# Designing a nanobody against an Arsenophonus Tir chaperone family protein

The target is a Tir chaperone family protein from Arsenophonus: MHQLAIFHQKVSLLFNHIGLEPIEKTSKQEAFSLTIDNKFYFYLGLIDQFDWYIFTDLGHVNELTQKNITILSLLHFNNLTQLRWQPIAALNEEQHLILWVKLPLYEINTYEIIDTFELLLEKSEQCVAEK

The starting nanobody, numbered sequentially rather than by an antibody scheme, is: QVQLVESGGGLVQPGGRLRLSCAASGFNRSIYFLQWYRQSPGTERELVAAINTFPGSRDYGDSVKGRFTISRDNAKTTVYLEMNSLKPEDTATYYCSAIDGVDQYWGRGTQVTVSS

Modelled complex:
């Protein structure tokens, strides 16, 4: 219950950034999604009292391998960085390329949330761009 | 067109079992957020079970924990609700729901009646 309210607050900060209405105070939802440019679909969800996530599904890896993406490029994407909240590339059980990030509920401010989301979007655009 | 179609409702005695199915079609993407809701006469619609984004992440209403199980067939975008140890207070119209983008979609519902 307490972590749900904090999660809704963090999601509402992001929604405000992209011009969406804040989460209603009566909401019980532990997950949300949003769409950028009718092209990128982001999913946000509460994990537990400590963490939440943002991820995007960029489609089946076979379709992306034919565009710009190789397995080696995905491994380079996941190299250690100095980013506090580093996006990670992964494959789900359906062989879709997923970019995800795990975020804390408390120890992250508004600017860090927005910057992390914008980085995730930028990386998503790079994954689907033609060379 | 987006469609959610529930099936498997019916009349069952207390202690019985039912399995509800919801077939989702018309979505252009994988659907990650799938839920079952119910509404009893004289009450508000309430969440029964939800599949969140990752495997193993399930959420249940307090009154159904341990008795109901939500699952899905990823290949067919079909979600199930296994209902065991049914009680008269489980009598309700059960609705399938999905979130896609900023929209929430609903099926027409299927009736479950638990009585002697």

All structures and binding effects described here are computed predictions, not laboratory measurements.

## 1. p.Thr53Phe and p.Ile99Thr

This mutant enlarges binder Thr53 in CDR2 and makes Ile99 in CDR3 more polar. Neither has assignable contacts, because the starting nanobody cannot be placed reliably on the target. Computed binding goes down. The mutant's placement is also uncertain, so contacts offer no explanation.

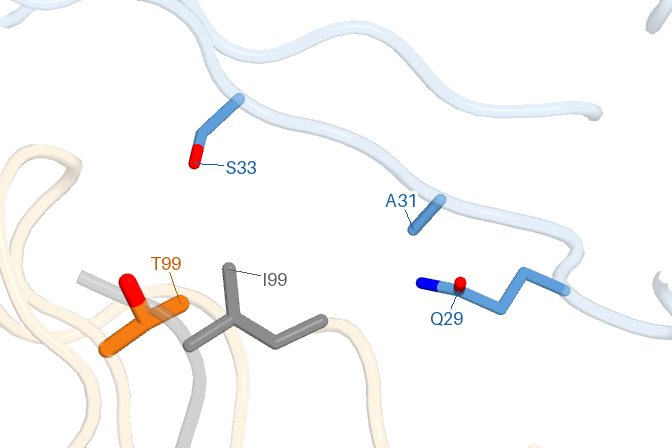
Binder p.Ile99Thr near target Gln29, Ala31 and Ser33, with the old side chain gray, the new one orange and target residues blue. Dashes in these pictures mark polar contacts in a single prediction; the text follows the consensus of the predictions, so the two can differ.

## 2. p.Ser30Gly and p.Gly101Asp

Again on the starting nanobody, CDR1 loses the Ser30 side chain and CDR3 gains a carboxylate at Gly101; their original contacts are unknown. The pair is predicted to weaken binding. No dependable arrangement emerges to show why.

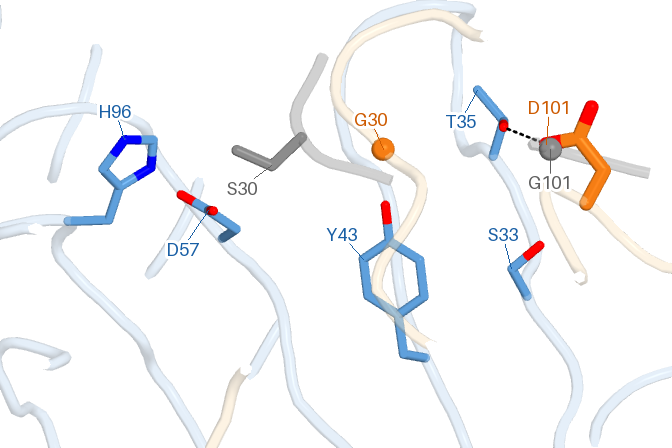
Binder p.Ser30Gly and p.Gly101Asp with target Ser33, Thr35, Tyr43, Asp57 and His96.

## 3. p.Gln35Asn and p.Gln104Pro

Two binder glutamines with undefined contacts change: Gln35 in CDR1 shortens, and Gln104 in CDR3 becomes proline. The mutant is predicted to bind more tightly and becomes the parent, the design on which further substitutions are made.

A credible complex now appears, with Pro104 resting against target Gln29 and Asn35 making no consistent target contact. Proline may restrain CDR3, or asparagine may act within the nanobody; their contributions cannot be separated.

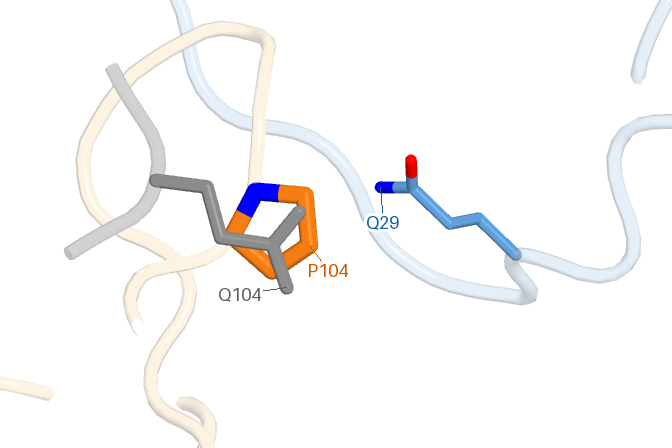
Binder p.Gln104Pro beside target Gln29.

## 4. p.Ile99Leu and p.Pro104Leu

Leucine replaces two CDR3 residues: Ile99, which lies against target Ala31 and Phe32, and Pro104, which meets target Gln29. The combination is expected to hurt. The binder's position becomes uncertain again, suggesting that hydrophobicity is not enough and that isoleucine's branching, proline's rigidity or both matter.

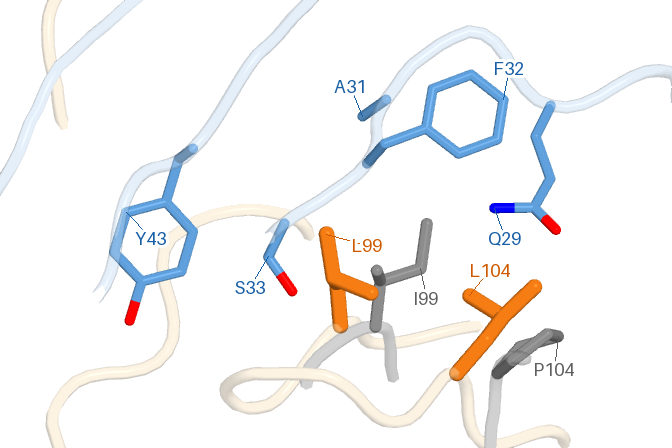
Binder p.Ile99Leu and p.Pro104Leu with target Gln29, Ala31 and Phe32.

## 5. p.Tyr32Phe

Binder Tyr32 in CDR1 nestles against target Tyr43, Phe55 and Asp57 and hydrogen-bonds to that aspartate. Phenylalanine removes only its hydroxyl. Computed binding goes down sharply, and no reliable complex remains. The hydroxyl probably anchors the ring by donating a hydrogen bond to the carboxylate, which phenylalanine cannot do.

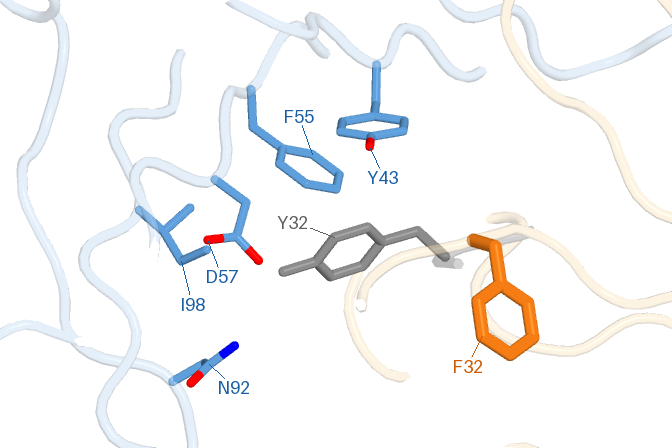
Binder p.Tyr32Phe laid onto the parent's pose, with target Tyr43, Phe55, Asp57 and Asn92.

## 6. p.Phe33His and p.Gly101Tyr

Binder Phe33 in CDR1 contacts target Ala31, Tyr43 and Tyr53, while the backbone of Gly101 in CDR3 hydrogen-bonds to target Ser33. With histidine and tyrosine in their places, the mutant is predicted to bind far more weakly. Its contacts are unresolved. Histidine may be too polar for the aromatic patch, or tyrosine may crowd the backbone's close approach.

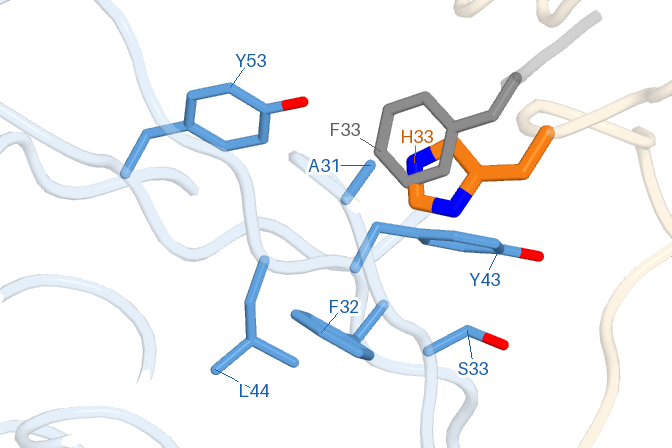
Binder p.Phe33His among target Ala31, Tyr43 and Tyr53.

## 7. p.Arg29Val and p.Phe33Met

Both substitutions fall in CDR1, where Arg29 leans on target Tyr41 and Phe33 covers target Ala31, Tyr43 and Tyr53. Together they are predicted to destabilize the complex severely. The binder no longer settles convincingly. Valine may lack arginine's reach, and flexible methionine may be a poor replacement for a flat ring.

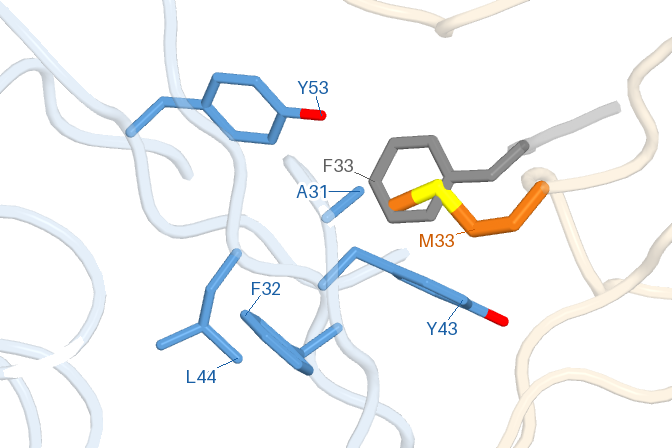
Binder p.Phe33Met with target Ala31, Tyr43 and Tyr53.

## 8. p.Tyr32Gln and p.Phe33Leu

This mutant replaces adjacent CDR1 rings: Tyr32, which contacts target Tyr43, Phe55 and Asp57, and Phe33, which contacts target Ala31, Tyr43 and Tyr53. Computed binding goes down steeply, leaving no trustworthy placement. Glutamine can hydrogen-bond and leucine is hydrophobic, so the missing feature is plausibly broad aromatic surface at one or both positions.

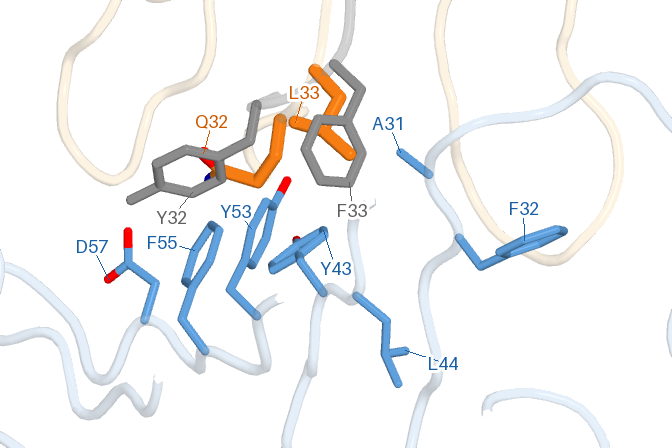
Binder p.Tyr32Gln and p.Phe33Leu with target Tyr43, Tyr53, Phe55 and Asp57.

## 9. p.Phe54Val and p.Ile99Thr

Binder Phe54 in CDR2 sits against target Phe55, Ile98 and Trp100, and Ile99 in CDR3 against target Ala31 and Phe32. Shrinking both is predicted to weaken binding greatly. New contacts cannot be assigned. Lost hydrophobic packing is a likely cause, though neither substitution can be blamed alone.

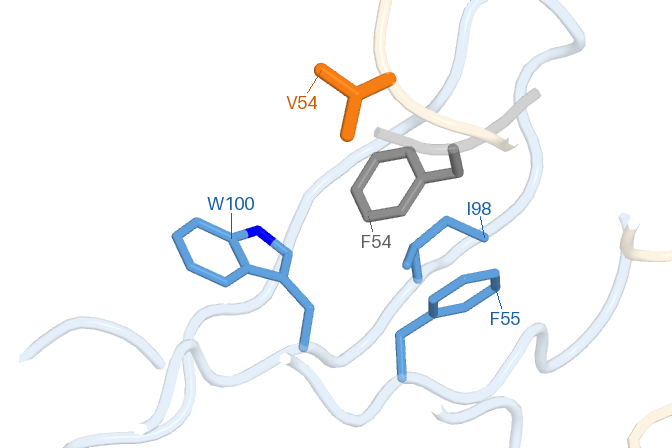
Binder p.Phe54Val laid onto the parent's pose, with target Phe55, Ile98 and Trp100.

## 10. p.Val102Pro

Proline replaces binder Val102 in CDR3, which only grazes target Leu20, Gln29, Phe32 and Ser33. Computed binding goes up substantially, and this mutant becomes the parent.

Pro102 itself just brushes target Ser33 and Thr35, but hydrogen bonds appear elsewhere: binder Arg29 to target Tyr41, binder Ser30 to target Glu94, and binder Asp100 to target Tyr43. Proline restricts backbone rotation, so it may hold CDR3 in a shape that seats the whole binding face better.

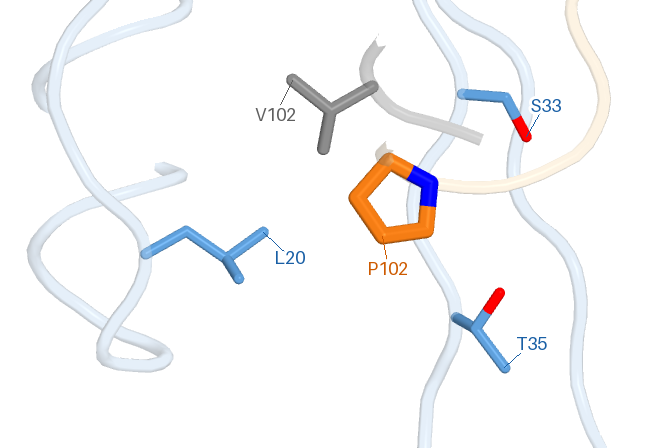
Binder p.Val102Pro near target Leu20, Ser33 and Thr35.

## 11. p.Asp100Phe

Binder Asp100 in CDR3, now hydrogen-bonded to target Tyr43, becomes phenylalanine. The mutant is predicted to bind more weakly. The new ring lies against target Tyr41, but this packing apparently does not repay the loss of a well-placed acceptor for the Tyr43 hydroxyl.

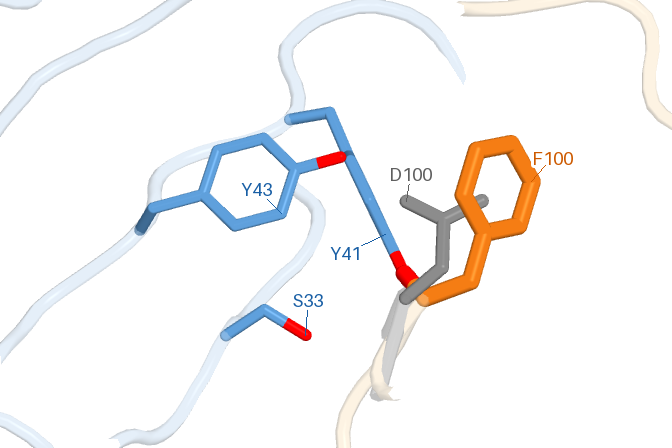
Binder p.Asp100Phe with target Ser33, Tyr41 and Tyr43.

## 12. p.Ser30Tyr and p.Asp100Phe

Aromatic rings replace binder Ser30 and Asp100, which hydrogen-bond to target Glu94 and Tyr43, respectively. Computed binding is essentially unchanged, and the parent stays.

Tyr30 rests on target Glu94, while Phe100 skims target Ser33. Binder Phe54 and Asn74 gain packing against target Asn92 and Glu94, respectively, and binder Arg29 loses its hydrogen bond to target Tyr41. Since p.Asp100Phe alone is expected to hurt, Tyr30 seems to compensate, perhaps through the added packing.

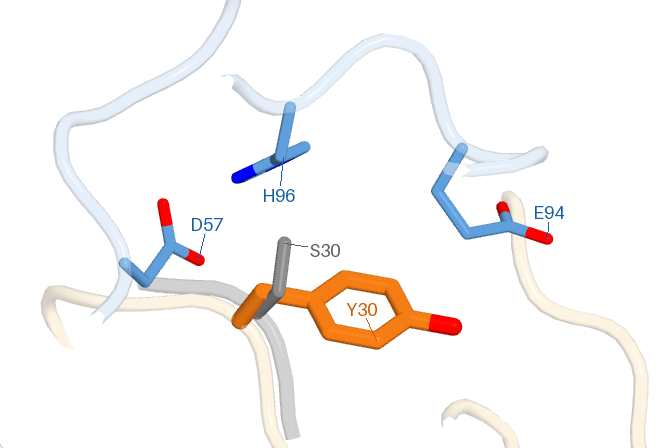
Binder p.Ser30Tyr near target Asp57, Glu94 and His96.

## 13. p.Arg29Met and p.Pro102Trp

Binder Arg29 both lies against and hydrogen-bonds to target Tyr41, while Pro102 lightly contacts target Ser33 and Thr35. Substituting methionine and tryptophan is expected to hurt badly. No clear binding mode survives. Methionine lacks arginine's hydrogen-bond donors, and tryptophan adds bulk while releasing the backbone restraint; either could be responsible.

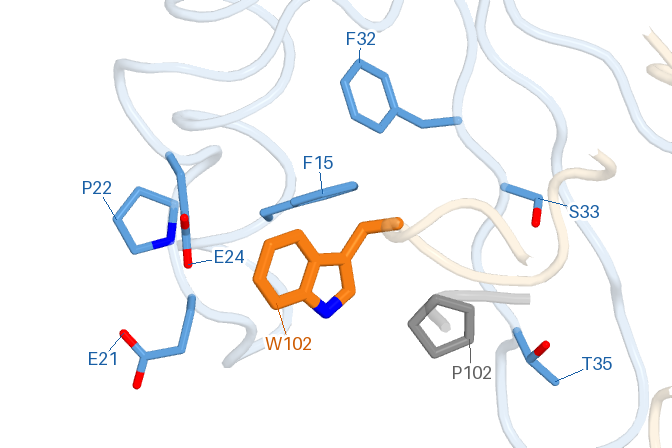
Binder p.Pro102Trp with target Phe15, Phe32, Ser33 and Thr35.

## 14. p.Tyr32Phe

This substitution returns in the Pro102 parent, where binder Tyr32 hydrogen-bonds to target Asn92 as well as Asp57 and still meets target Tyr43 and Phe55. It is predicted to destabilize the complex greatly. The binder again loses its defined position, suggesting that the revised CDR3 cannot make up for the missing hydroxyl.

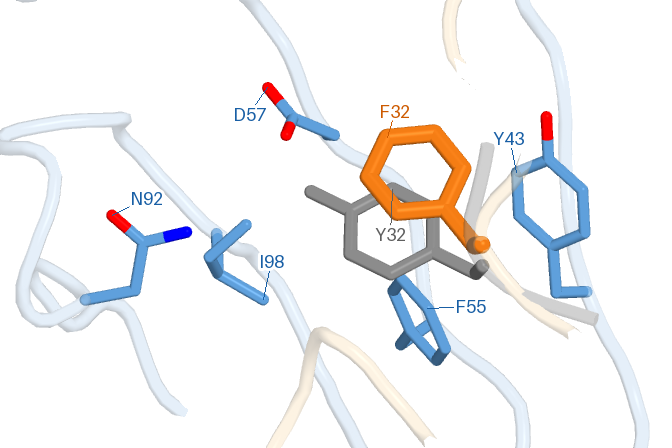
Binder p.Tyr32Phe among target Tyr43, Phe55, Asp57 and Asn92.

## 15. p.Phe33Val and p.Ile99Gly

Binder Phe33, against target Ala31, Tyr43 and Tyr53, shrinks to valine. Binder Ile99, now against target Phe32 and Ser33, loses its side chain. Computed binding goes down markedly, and the complex is too uncertain to interpret. Both substitutions probably leave gaps over the target's strands, and glycine may also loosen CDR3.

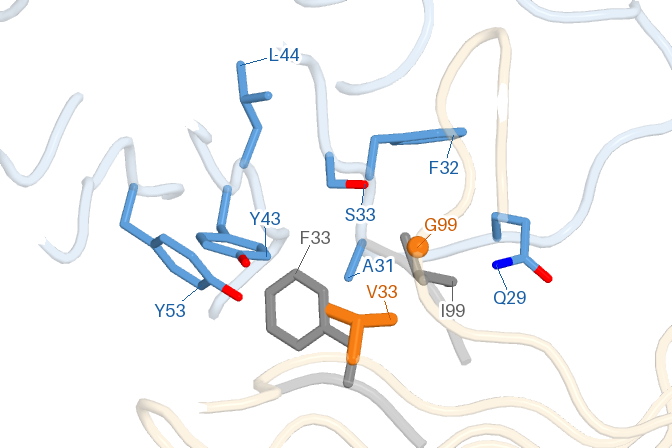
Binder p.Phe33Val and p.Ile99Gly with target Ala31, Phe32, Ser33, Tyr43 and Tyr53.

## 16. p.Ser30Val and p.Pro55Ile

Branched hydrophobic residues replace Ser30 in CDR1, hydrogen-bonded to target Glu94, and Pro55 in CDR2, which touches target Tyr53. The pair is predicted to strengthen binding and is carried forward in the new parent.

Val30 gives up the hydrogen bond and makes only glancing contact with target Tyr43, Asp57, Glu94 and His96. Ile55 stays against target Tyr53, which gains a hydrogen bond with binder Asn52 and packing from binder Phe54. Binder Asp100 also reaches target Tyr41. A closer fit of CDR2 may explain the gain, but neither substitution is tested alone.

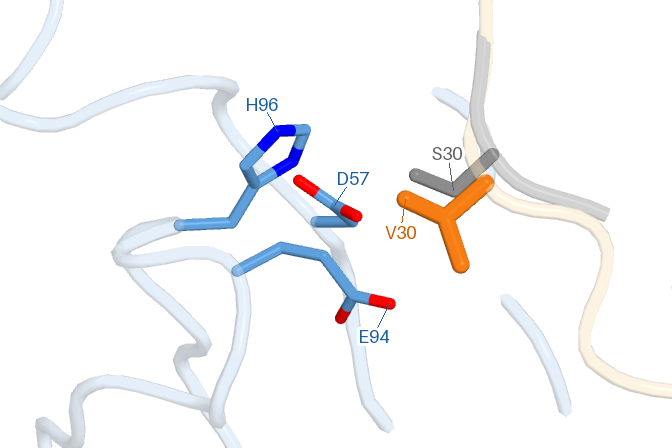
Binder p.Ser30Val near target Asp57, Glu94 and His96.

## 17. p.Tyr32Met and p.Pro102Ala

Methionine replaces binder Tyr32, which meets target Tyr43 and Phe55 and hydrogen-bonds to target Asp57 and Asn92. Alanine replaces binder Pro102, which skirts target Leu20, Ser33, Leu34 and Thr35. The mutant is predicted to bind much more weakly and has no dependable placement. Losing the tyrosine hydroxyl could suffice, judging from p.Tyr32Phe, so alanine's own cost is unknown.

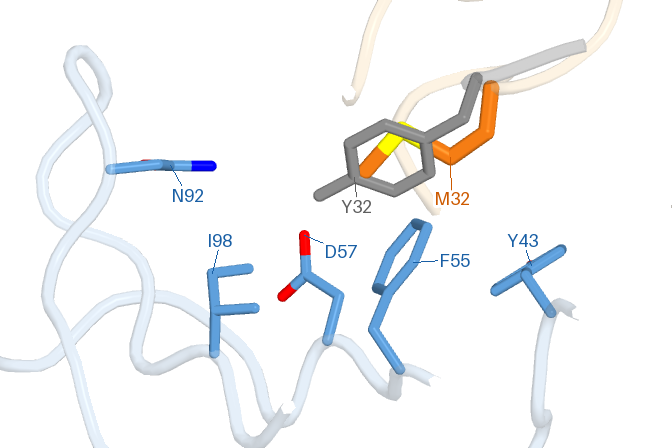
Binder p.Tyr32Met with target Tyr43, Phe55, Asp57 and Asn92.

## 18. p.Gly101Asp

Binder Gly101, whose backbone hydrogen-bonds to target Ser33, acquires an acidic side chain. Computed binding goes down sharply.

Asp101 keeps the backbone bond and adds a hydrogen bond to target Thr35, while binder Ile55 gains contact with target Ile47. However, binder Asp100 loses both its packing against target Tyr41 and its bond to target Tyr43. A side chain at position 101 may displace its neighbor, with repulsion between the adjacent aspartates possibly contributing.

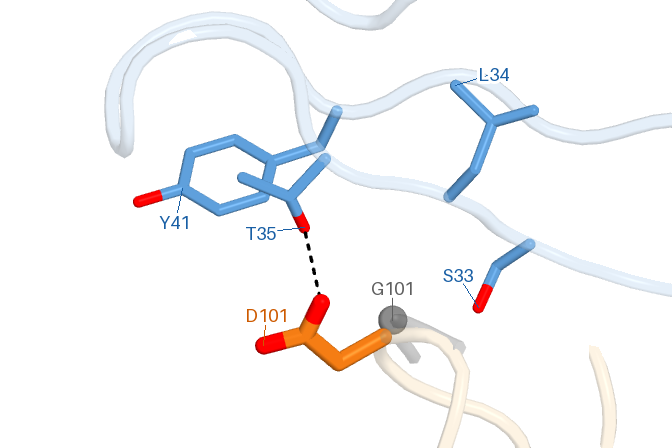
Binder p.Gly101Asp with target Ser33, Leu34, Thr35 and Tyr41.

## What the predictions favor for this target

Mutant 16 is the best design overall and is predicted to bind far more tightly than the start. It carries p.Ser30Val, p.Gln35Asn, p.Pro55Ile, p.Val102Pro and p.Gln104Pro, and its interface is modelled with confidence.

Its sequence is: QVQLVESGGGLVQPGGRLRLSCAASGFNRVIYFLNWYRQSPGTERELVAAINTFIGSRDYGDSVKGRFTISRDNAKTTVYLEMNSLKPEDTATYYCSAIDGPDPYWGRGTQVTVSS

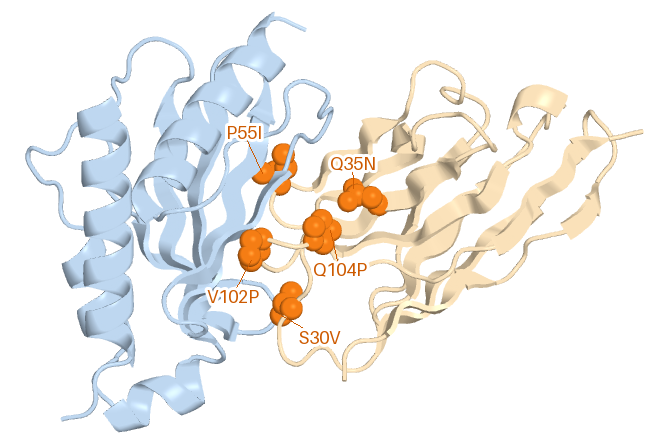
The final complex, with the target pale blue, the binder pale orange and side chains that differ from the start as orange spheres.

The predictions favor aromatic and hydrophobic side chains over the target's strands, secured by well-placed hydrogen bonds. The clearest preference is tyrosine at binder position 32, with its ring against target Tyr43 and Phe55 and hydrogen bonds to target Asp57 and Asn92. Paired substitutions also support keeping binder Phe33 against target Ala31, Tyr43 and Tyr53, binder Phe54 against target Phe55, Ile98 and Trp100, and binder Arg29 at target Tyr41.

In CDR3, the predictions favor a hydrogen-bonding aspartate at 100, glycine at 101 and proline at 102, with less direct support for Ile99 and Pro104. In CDR2, Asn52 and Ile55 join Phe54 around target Tyr53. Binder position 30 appears more tolerant, and binder Asp59 lies near target Glu30, a possible repulsion that remains untested.

The changes to avoid are removing the binder's Tyr32 hydroxyl, shrinking its hydrophobic anchors, and gaining a new contact at the expense of the hydrogen bond between binder Asp100 and target Tyr43.